A phenylalanine sits on a loop of the DUF3168 domain-containing protein from Facklamia hominis, followed by a leucine and a proline and close to a helix rich in charged side chains. This protein is the target, and the binder is a nanobody.

Target sequence: MTPTRAVFRQLFKIANDLMDTYDYLPNAEAKYPFCFVEHGRNTKMQNSDLMGTVSIMVHWFCARKQISETDQKVAKFHDALVSIDSFLPYHMQLIKWVDRPQPEAPDSPGIAHFIAEVEISYTRKEV

Starting nanobody: QVQLVESGGGLVQAGGSLRLSCAASGFIDSDNLMYWYRQAPGKEREWVAAIELDGGYAEYADSVKGRFTISRDNAKNTVYLQMNSLKPEDTAVYYCYVIEGRAYWGQGTQVTVSA

The two are predicted to dock like this:
């Protein structure tokens, strides 16, 4: 399994423990709140199968009445990433968190959108 | 479109053994991970073990290391959890889990360990 897929799966697992989570934007029948985890990006030329960093964008969507609840779950997701230690087959550590506080968009009435840019370092576990 | 079915749970005395099975149907990437979780009454669901399907690399929660073994049979689309030296603290519903486009959970199988 590639480092990018491993980091993605770990973040997806953490997000899904907190609310309904998708790796695609679901259709209009999806119920709010939900999380959308993008597939990871390799943004550095020095990355290898043994060590490197992966960047992932994570999105939360909710109704206006759910903003406080969703913000708390975003904070819990962040806390879980801070304590991330290792997962298969890599050791993993949070090295960057940049949240984008845009909980309301004028063009999407009644829907708030939270975004976090997450960067995870990985090192392959010894076999 | 993934379905997971756990089996092999039951009642066993402390120090005994059980083997759980998770039969998967539908598409799962050959390099995916499959997981065992458990949930005791009144407690949060906790991770138990995971296995890499193509590499066979496995990892365990500290509470089960040395007692539990996860394995796979890719020809049967099945993952196993061999549970040895069972303790009353291992009493829980055991769930199989995979991520394939979304999260999939089995219905769970009850394991009860009597003193």

All structures and effects on binding are computed estimates, and none has been tested by experiment. Residues are numbered sequentially along each chain, without an antibody numbering scheme. Each candidate carries mutations made to the working design, the best nanobody so far.

Does Y35H, in the binder's CDR1, push predicted affinity up or down? Down. Histidine is smaller and more polar than tyrosine, but neither version can be placed reliably on the target, so contacts cannot explain the difference. The starting nanobody remains the working design.

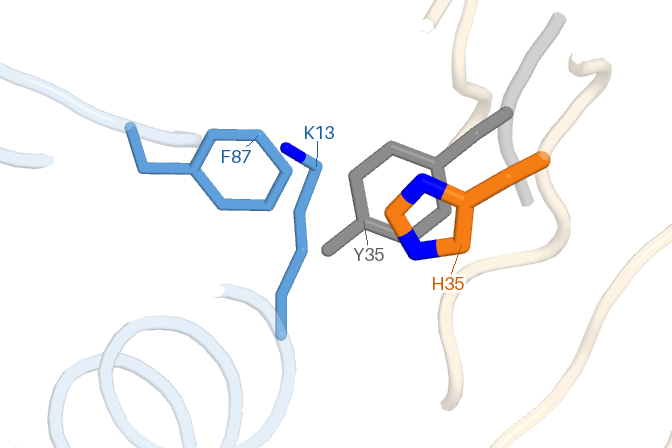
Y35H is shown near target K13 and F87, with the old side chain gray, the new one orange and target residues blue. Here and below, any dashes link polar atoms that lie close in one sampled model; the discussion ignores those that don't recur across predictions.

Is modelled binding stronger or weaker with I99E in CDR3? Stronger. The nanobody now takes up a credible position, with E99 forming a salt bridge to target R9 and resting against F8 and F12. These contacts seem to outweigh any repulsion from the target's nearby D23. I99E is carried forward.

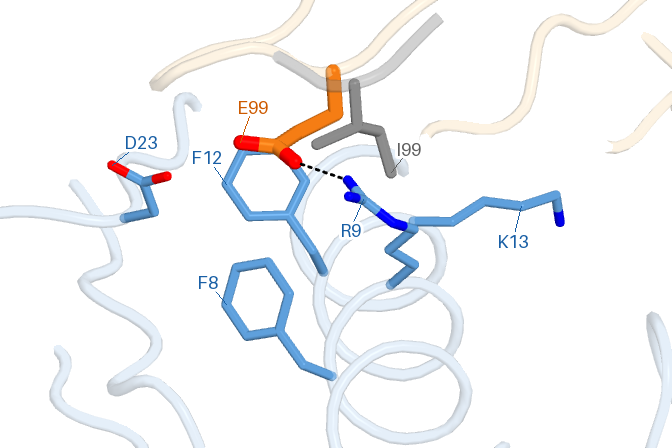
I99E is shown with target F8, R9, F12, K13 and D23.

Do A50Y in CDR2 and R102S in CDR3 make the binder stick better? No, predicted binding is worse. Previously, A50 lies against target F87 and R102 against target Y22. The candidate docks differently, with Y50 on target P109 and G110, and S102 just grazing target A28. A tyrosine may be too bulky beside F87, though losing the arginine could matter too. Both mutations are dropped.

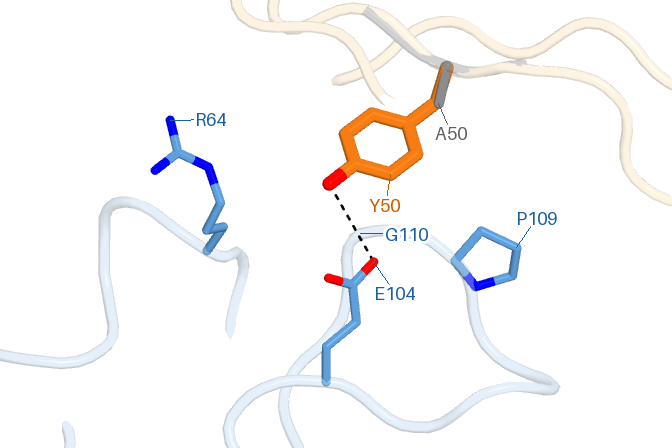
A50Y is shown near target R64, E104, P109 and G110, with the old binder laid onto the new pose.

Can D29Y in CDR1 and Y97G in CDR3 be regarded as beneficial? No, they are predicted to be highly detrimental. In the working design, D29 forms a salt bridge with target R5, while Y97 only brushes target F12, K13 and N16. The candidate has no dependable binding position and is set aside. The lost charge, a more flexible CDR3 or both could be responsible.

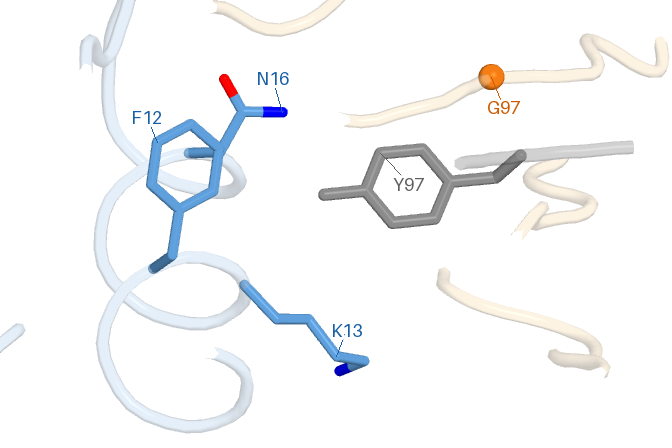
Y97G is shown beside target F12, K13 and N16.

Does L33D in CDR1, together with the reversion E99I, favour binding or disfavour it? The prediction disfavours it. L33 nestles among target M1, R9, F87 and L88, largely nonpolar surroundings that probably suit aspartate poorly. The reversion also removes the charge that pairs with target R9. No clear docking remains, and neither mutation is kept.

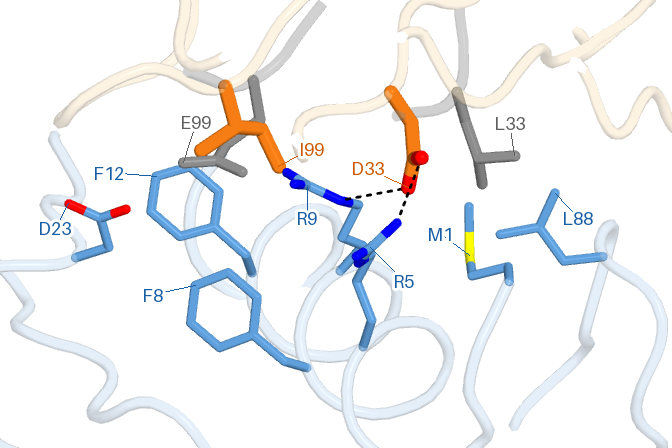
L33D and E99I are shown among target residues including M1, R9, F12 and L88.

Do E59A in CDR2 and Y97R in CDR3 move computed affinity up or down? Up, by a large margin. E59 contacts target L88 and pairs with K125, whereas the small A59 sits against target F87. R97 replaces the tyrosine's glancing contacts with a salt bridge to target D17.

The binder's framework joins in, as Y37 hydrogen bonds to target D17 and W47 meets target K13. Meanwhile, target R9 loses its salt bridges to binder D31 and E99 and its packing with N32, but gains a backbone hydrogen bond with E99. The binder appears to settle into a better fit, though neither mutation can take the credit alone. Both enter the working design.

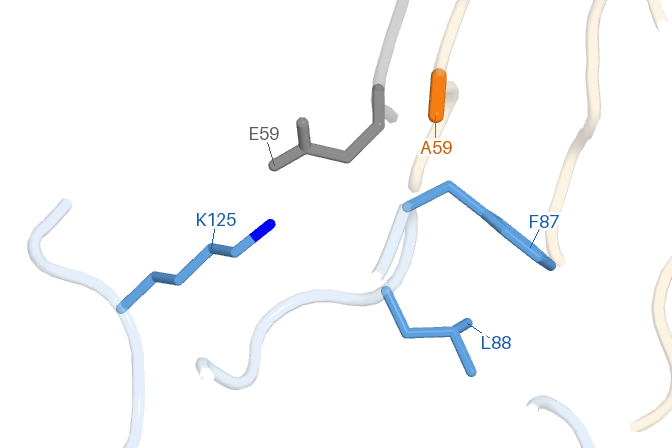
E59A is shown with target F87, L88 and K125.

Which word fits predicted binding with Y57R in CDR2 and R97G, stronger or weaker? Much weaker. Y57 lies over target L88 and P89 and hydrogen bonds to the backbone of F87, while R97 pairs with target D17. With both replaced, the binder finds no convincing position. Glycine cannot make the salt bridge, and arginine may suit the nonpolar loop poorly. The pair is rejected.

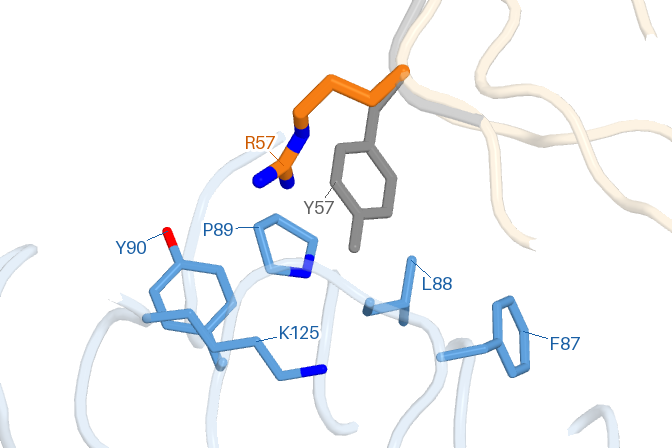
Y57R is laid onto the earlier design's pose, near target F87, L88, P89 and K125.

Do Y35H and Y57F help the binder hold the target? No, modelled binding is far worse. Y35 rests against target K13 and F87, which H35 hardly reaches. F57 contacts target F87 and L88 but lacks the hydroxyl that bonds to the loop's backbone, and binder E99 loses its backbone hydrogen bond with target R9. Poorer packing at 35 is a plausible contributor, though this pair cannot apportion the loss. Neither is kept.

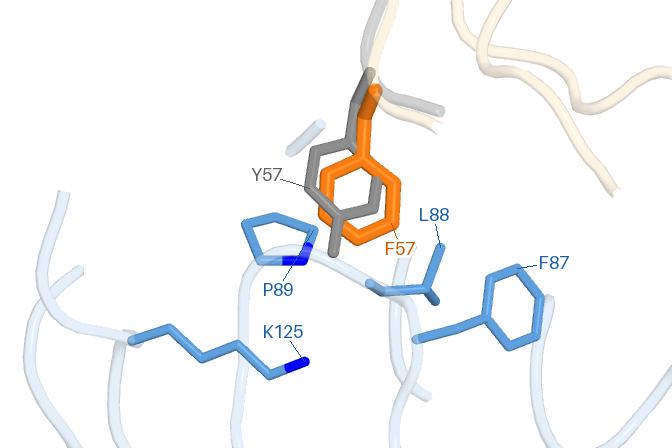
Y57F is shown with target F87, L88, P89 and K125.

Are E52W in CDR2 and R102W beneficial for engaging the target? No, they are computed to be severely detrimental. E52 lies against target M1 and hydrogen bonds to its backbone, and R102 leans on target Y22. The tryptophans may be too bulky at one or both places, but the candidate's placement is too uncertain to tell. The working design stands.

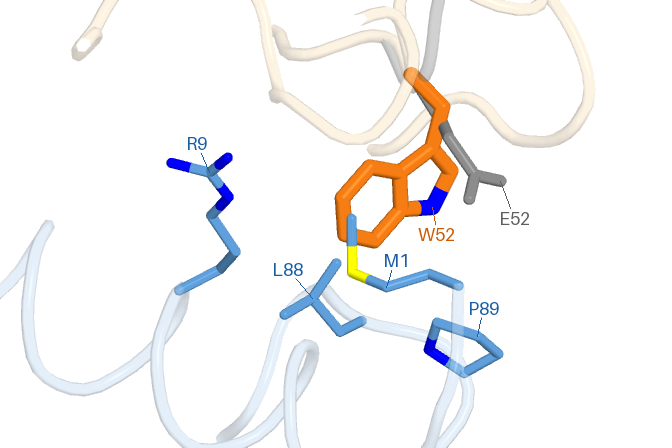
E52W is overlaid on the earlier design's pose, with target M1, R9, L88 and P89.

Does the pair Y35F and R97K favour or disfavour predicted binding? It favours it. F35 preserves the ring's packing against target K13 and F87, while K97 hydrogen bonds to target N16 in place of the arginine's bridge to D17. Binder D31 regains its salt bridge with target R9 and adds a backbone hydrogen bond, and binder N32 touches R9 again. These gains may outweigh the hydrogen bonds lost between Y57 and target F87, and between E99 and target R9 and N16. Both mutations are carried forward.

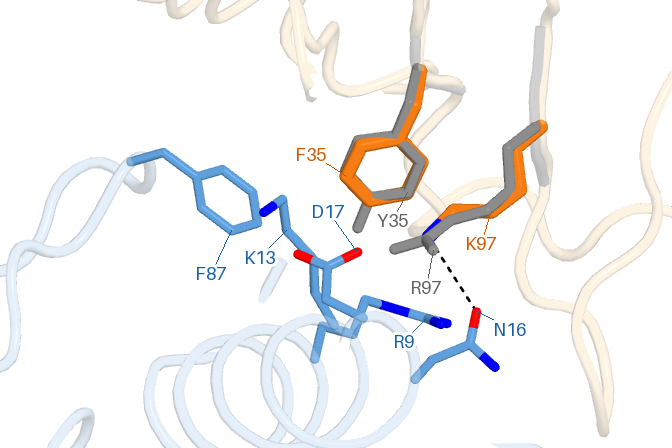
Y35F and R97K are shown with target R9, K13, N16, D17 and F87.

Does F35Q send expected affinity up or down? Down. Glutamine only skims target K13 and F87, where phenylalanine fits against both. A broad ring probably suits the lysine's hydrocarbon stem and the target's own ring better than a flexible amide does. Binder K97 gains a salt bridge to target D17, but that does not make up the loss, so F35 stays.

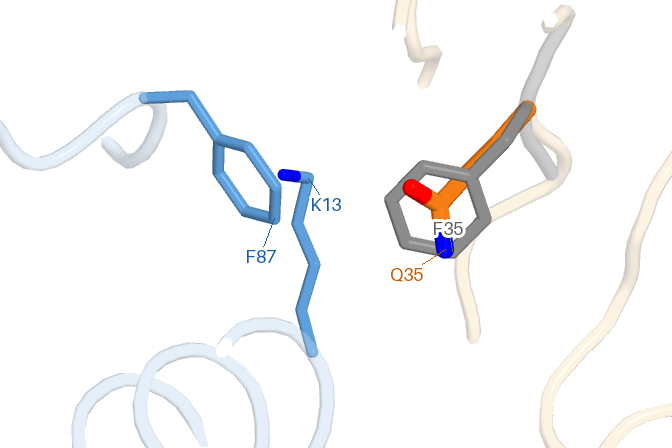
F35Q is shown beside target K13 and F87.

Is the E99W candidate predicted to bind more strongly or more weakly? Far more weakly. By now E99 lies against target F12 and K13 without its earlier salt bridge, so crowding by the large indole seems a likelier cause than a broken charge pair. The candidate has no trustworthy docking to confirm this. E99 is retained.

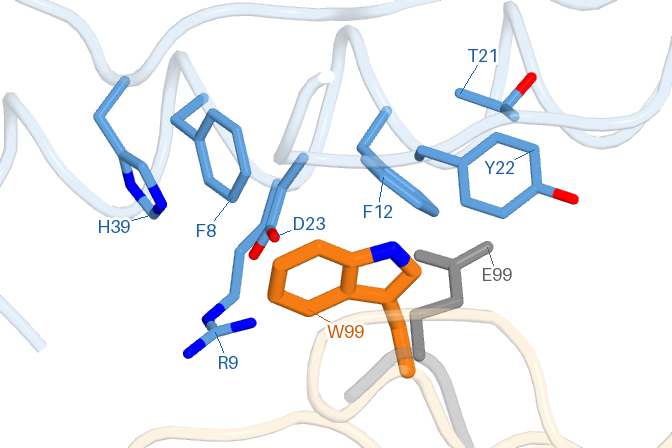
E99W is placed on the earlier design's pose, among target residues including F8, R9, F12 and D23.

Does the reversion F35Y make the binder stick better? No, predicted binding stays roughly where it is. Either ring contacts target K13 and F87. Around target R9, hydrogen bonds with binder D31 and N32 give way to a backbone bond with E99, which loses its packing against target K13. The hydroxyl seems to matter little, suggesting that R97K supplies the gain in the earlier pair. The working design keeps F35.

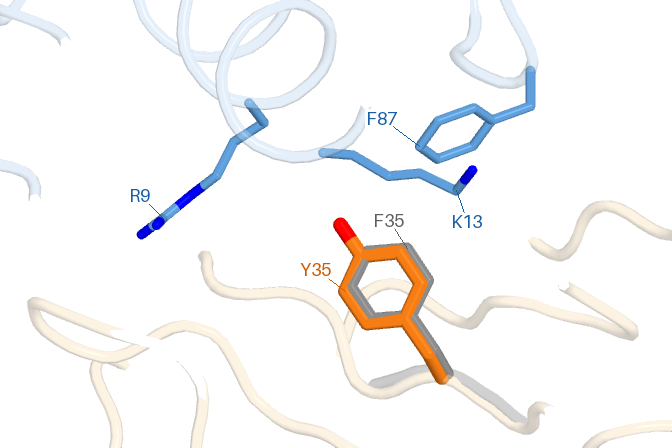
F35Y is shown with target R9, K13 and F87.

Can A59S be counted as beneficial? No, it is predicted to be very detrimental. The alanine's methyl group touches target F87, and with serine the binder no longer docks convincingly. Burying a hydroxyl without a partner may be costly, although the contacts do not explain so large an effect. A59 stays.

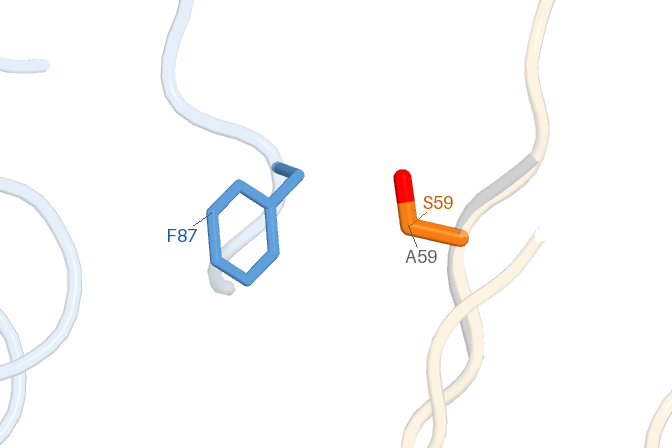
A59S is laid onto the earlier design's pose beside target F87.

Do L33F and R102L favour or disfavour modelled binding? They disfavour it heavily. L33 fits among target M1, R9, F87 and L88, and R102 now pairs with target D20 as well as touching Y22. Phenylalanine may overfill the first site, and leucine cannot form a salt bridge at the second. The candidate has no settled position, and both mutations are discarded.

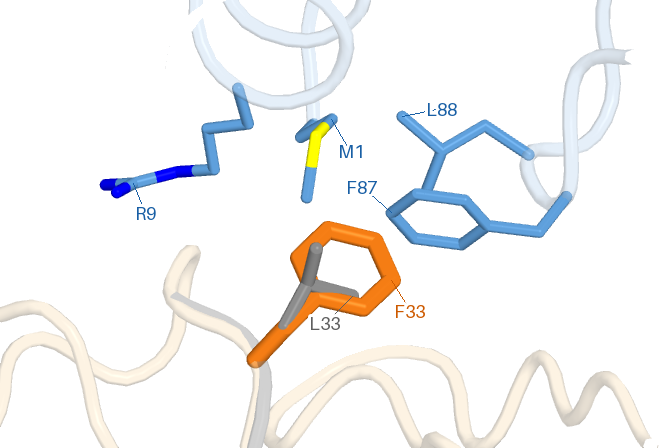
L33F is overlaid on the earlier design's pose, with target M1, R9, F87 and L88.

Do F35Y and A59E together push predicted affinity up or down? Down. E59 trades the alanine's contact with target F87 for a salt bridge to K125 and a hydrogen bond to the backbone of L88. Binder Y35 still touches target K13, but it, W47 and A50 all lose their packing against F87. Since F35Y alone is about neutral, A59E is the likely cause: its polar bonds seem worth less than the packing they displace. Neither mutation is adopted.

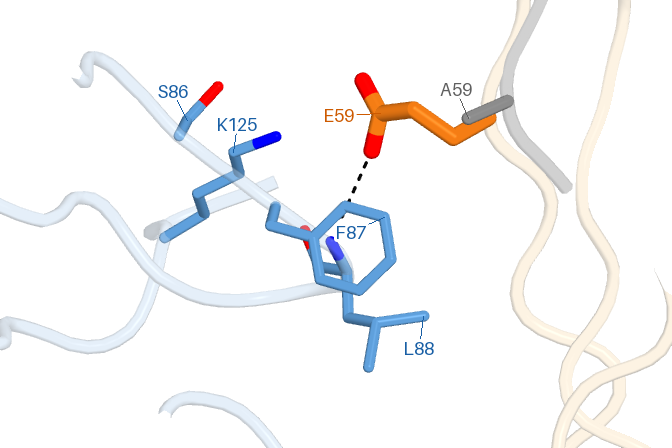
A59E is shown with target S86, F87, L88 and K125.

Is computed binding stronger or weaker with Y57E? Neither; it is about equal. Y57 covers target L88 and P89, whereas E57 makes no consistent contact, and binder E52 also loses its hydrogen bond to the backbone of target M1. These contacts appear dispensable here, although they do not reveal why. The working design keeps Y57.

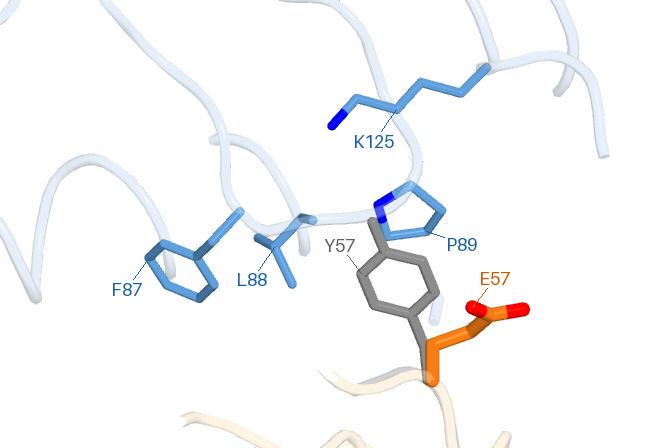
Y57E is shown near target F87, L88, P89 and K125.

The best design overall carries Y35F, E59A, Y97K and I99E. It is predicted to bind far better than the starting nanobody, and its interface is modelled with confidence.

Final sequence: QVQLVESGGGLVQAGGSLRLSCAASGFIDSDNLMFWYRQAPGKEREWVAAIELDGGYAAYADSVKGRFTISRDNAKNTVYLQMNSLKPEDTAVYYCKVEEGRAYWGQGTQVTVSA

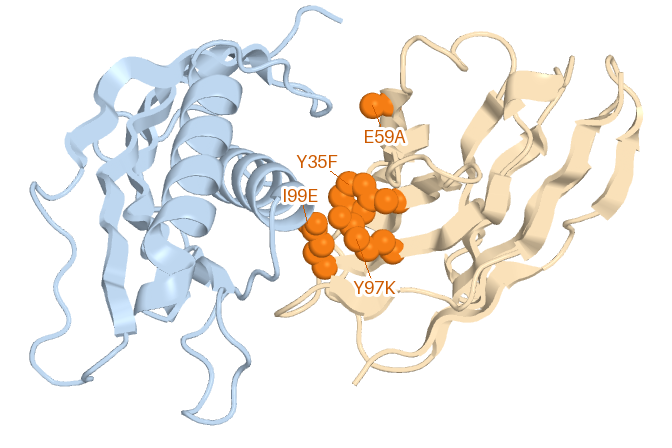
The whole final complex is shown with the target pale blue, the binder pale orange and the side chains that differ from the start as orange spheres.

The predictions favour a binder that encloses target F87 in nonpolar side chains: L33, phenylalanine or tyrosine at 35, W47, and small alanines at 50 and 59. Single mutations support the choices at 35 and 59, while 33 and 50 are tested only in pairs and W47 is never varied.

Along the target's helix, they favour glutamate at 99, against F12 and K13, and a long, positively charged side chain at 97, near N16 and D17, with lysine apparently ahead of arginine. In the final model, binder D29 and D31 also supply negative charge for target R5 and R9, Y37 hydrogen bonds to target D17, and R102 meets target D20 and Y22. Position 57 tolerates either tyrosine or glutamate.

The predictions argue against histidine or glutamine at 35, serine or glutamate at 59, and isoleucine or tryptophan at 99. Less directly, they discourage glycine at 97, aspartate at 33, added bulk at 33, 50 or 52, and replacing D29 or R102. They also warn against gaining a salt bridge at the expense of packing around target F87.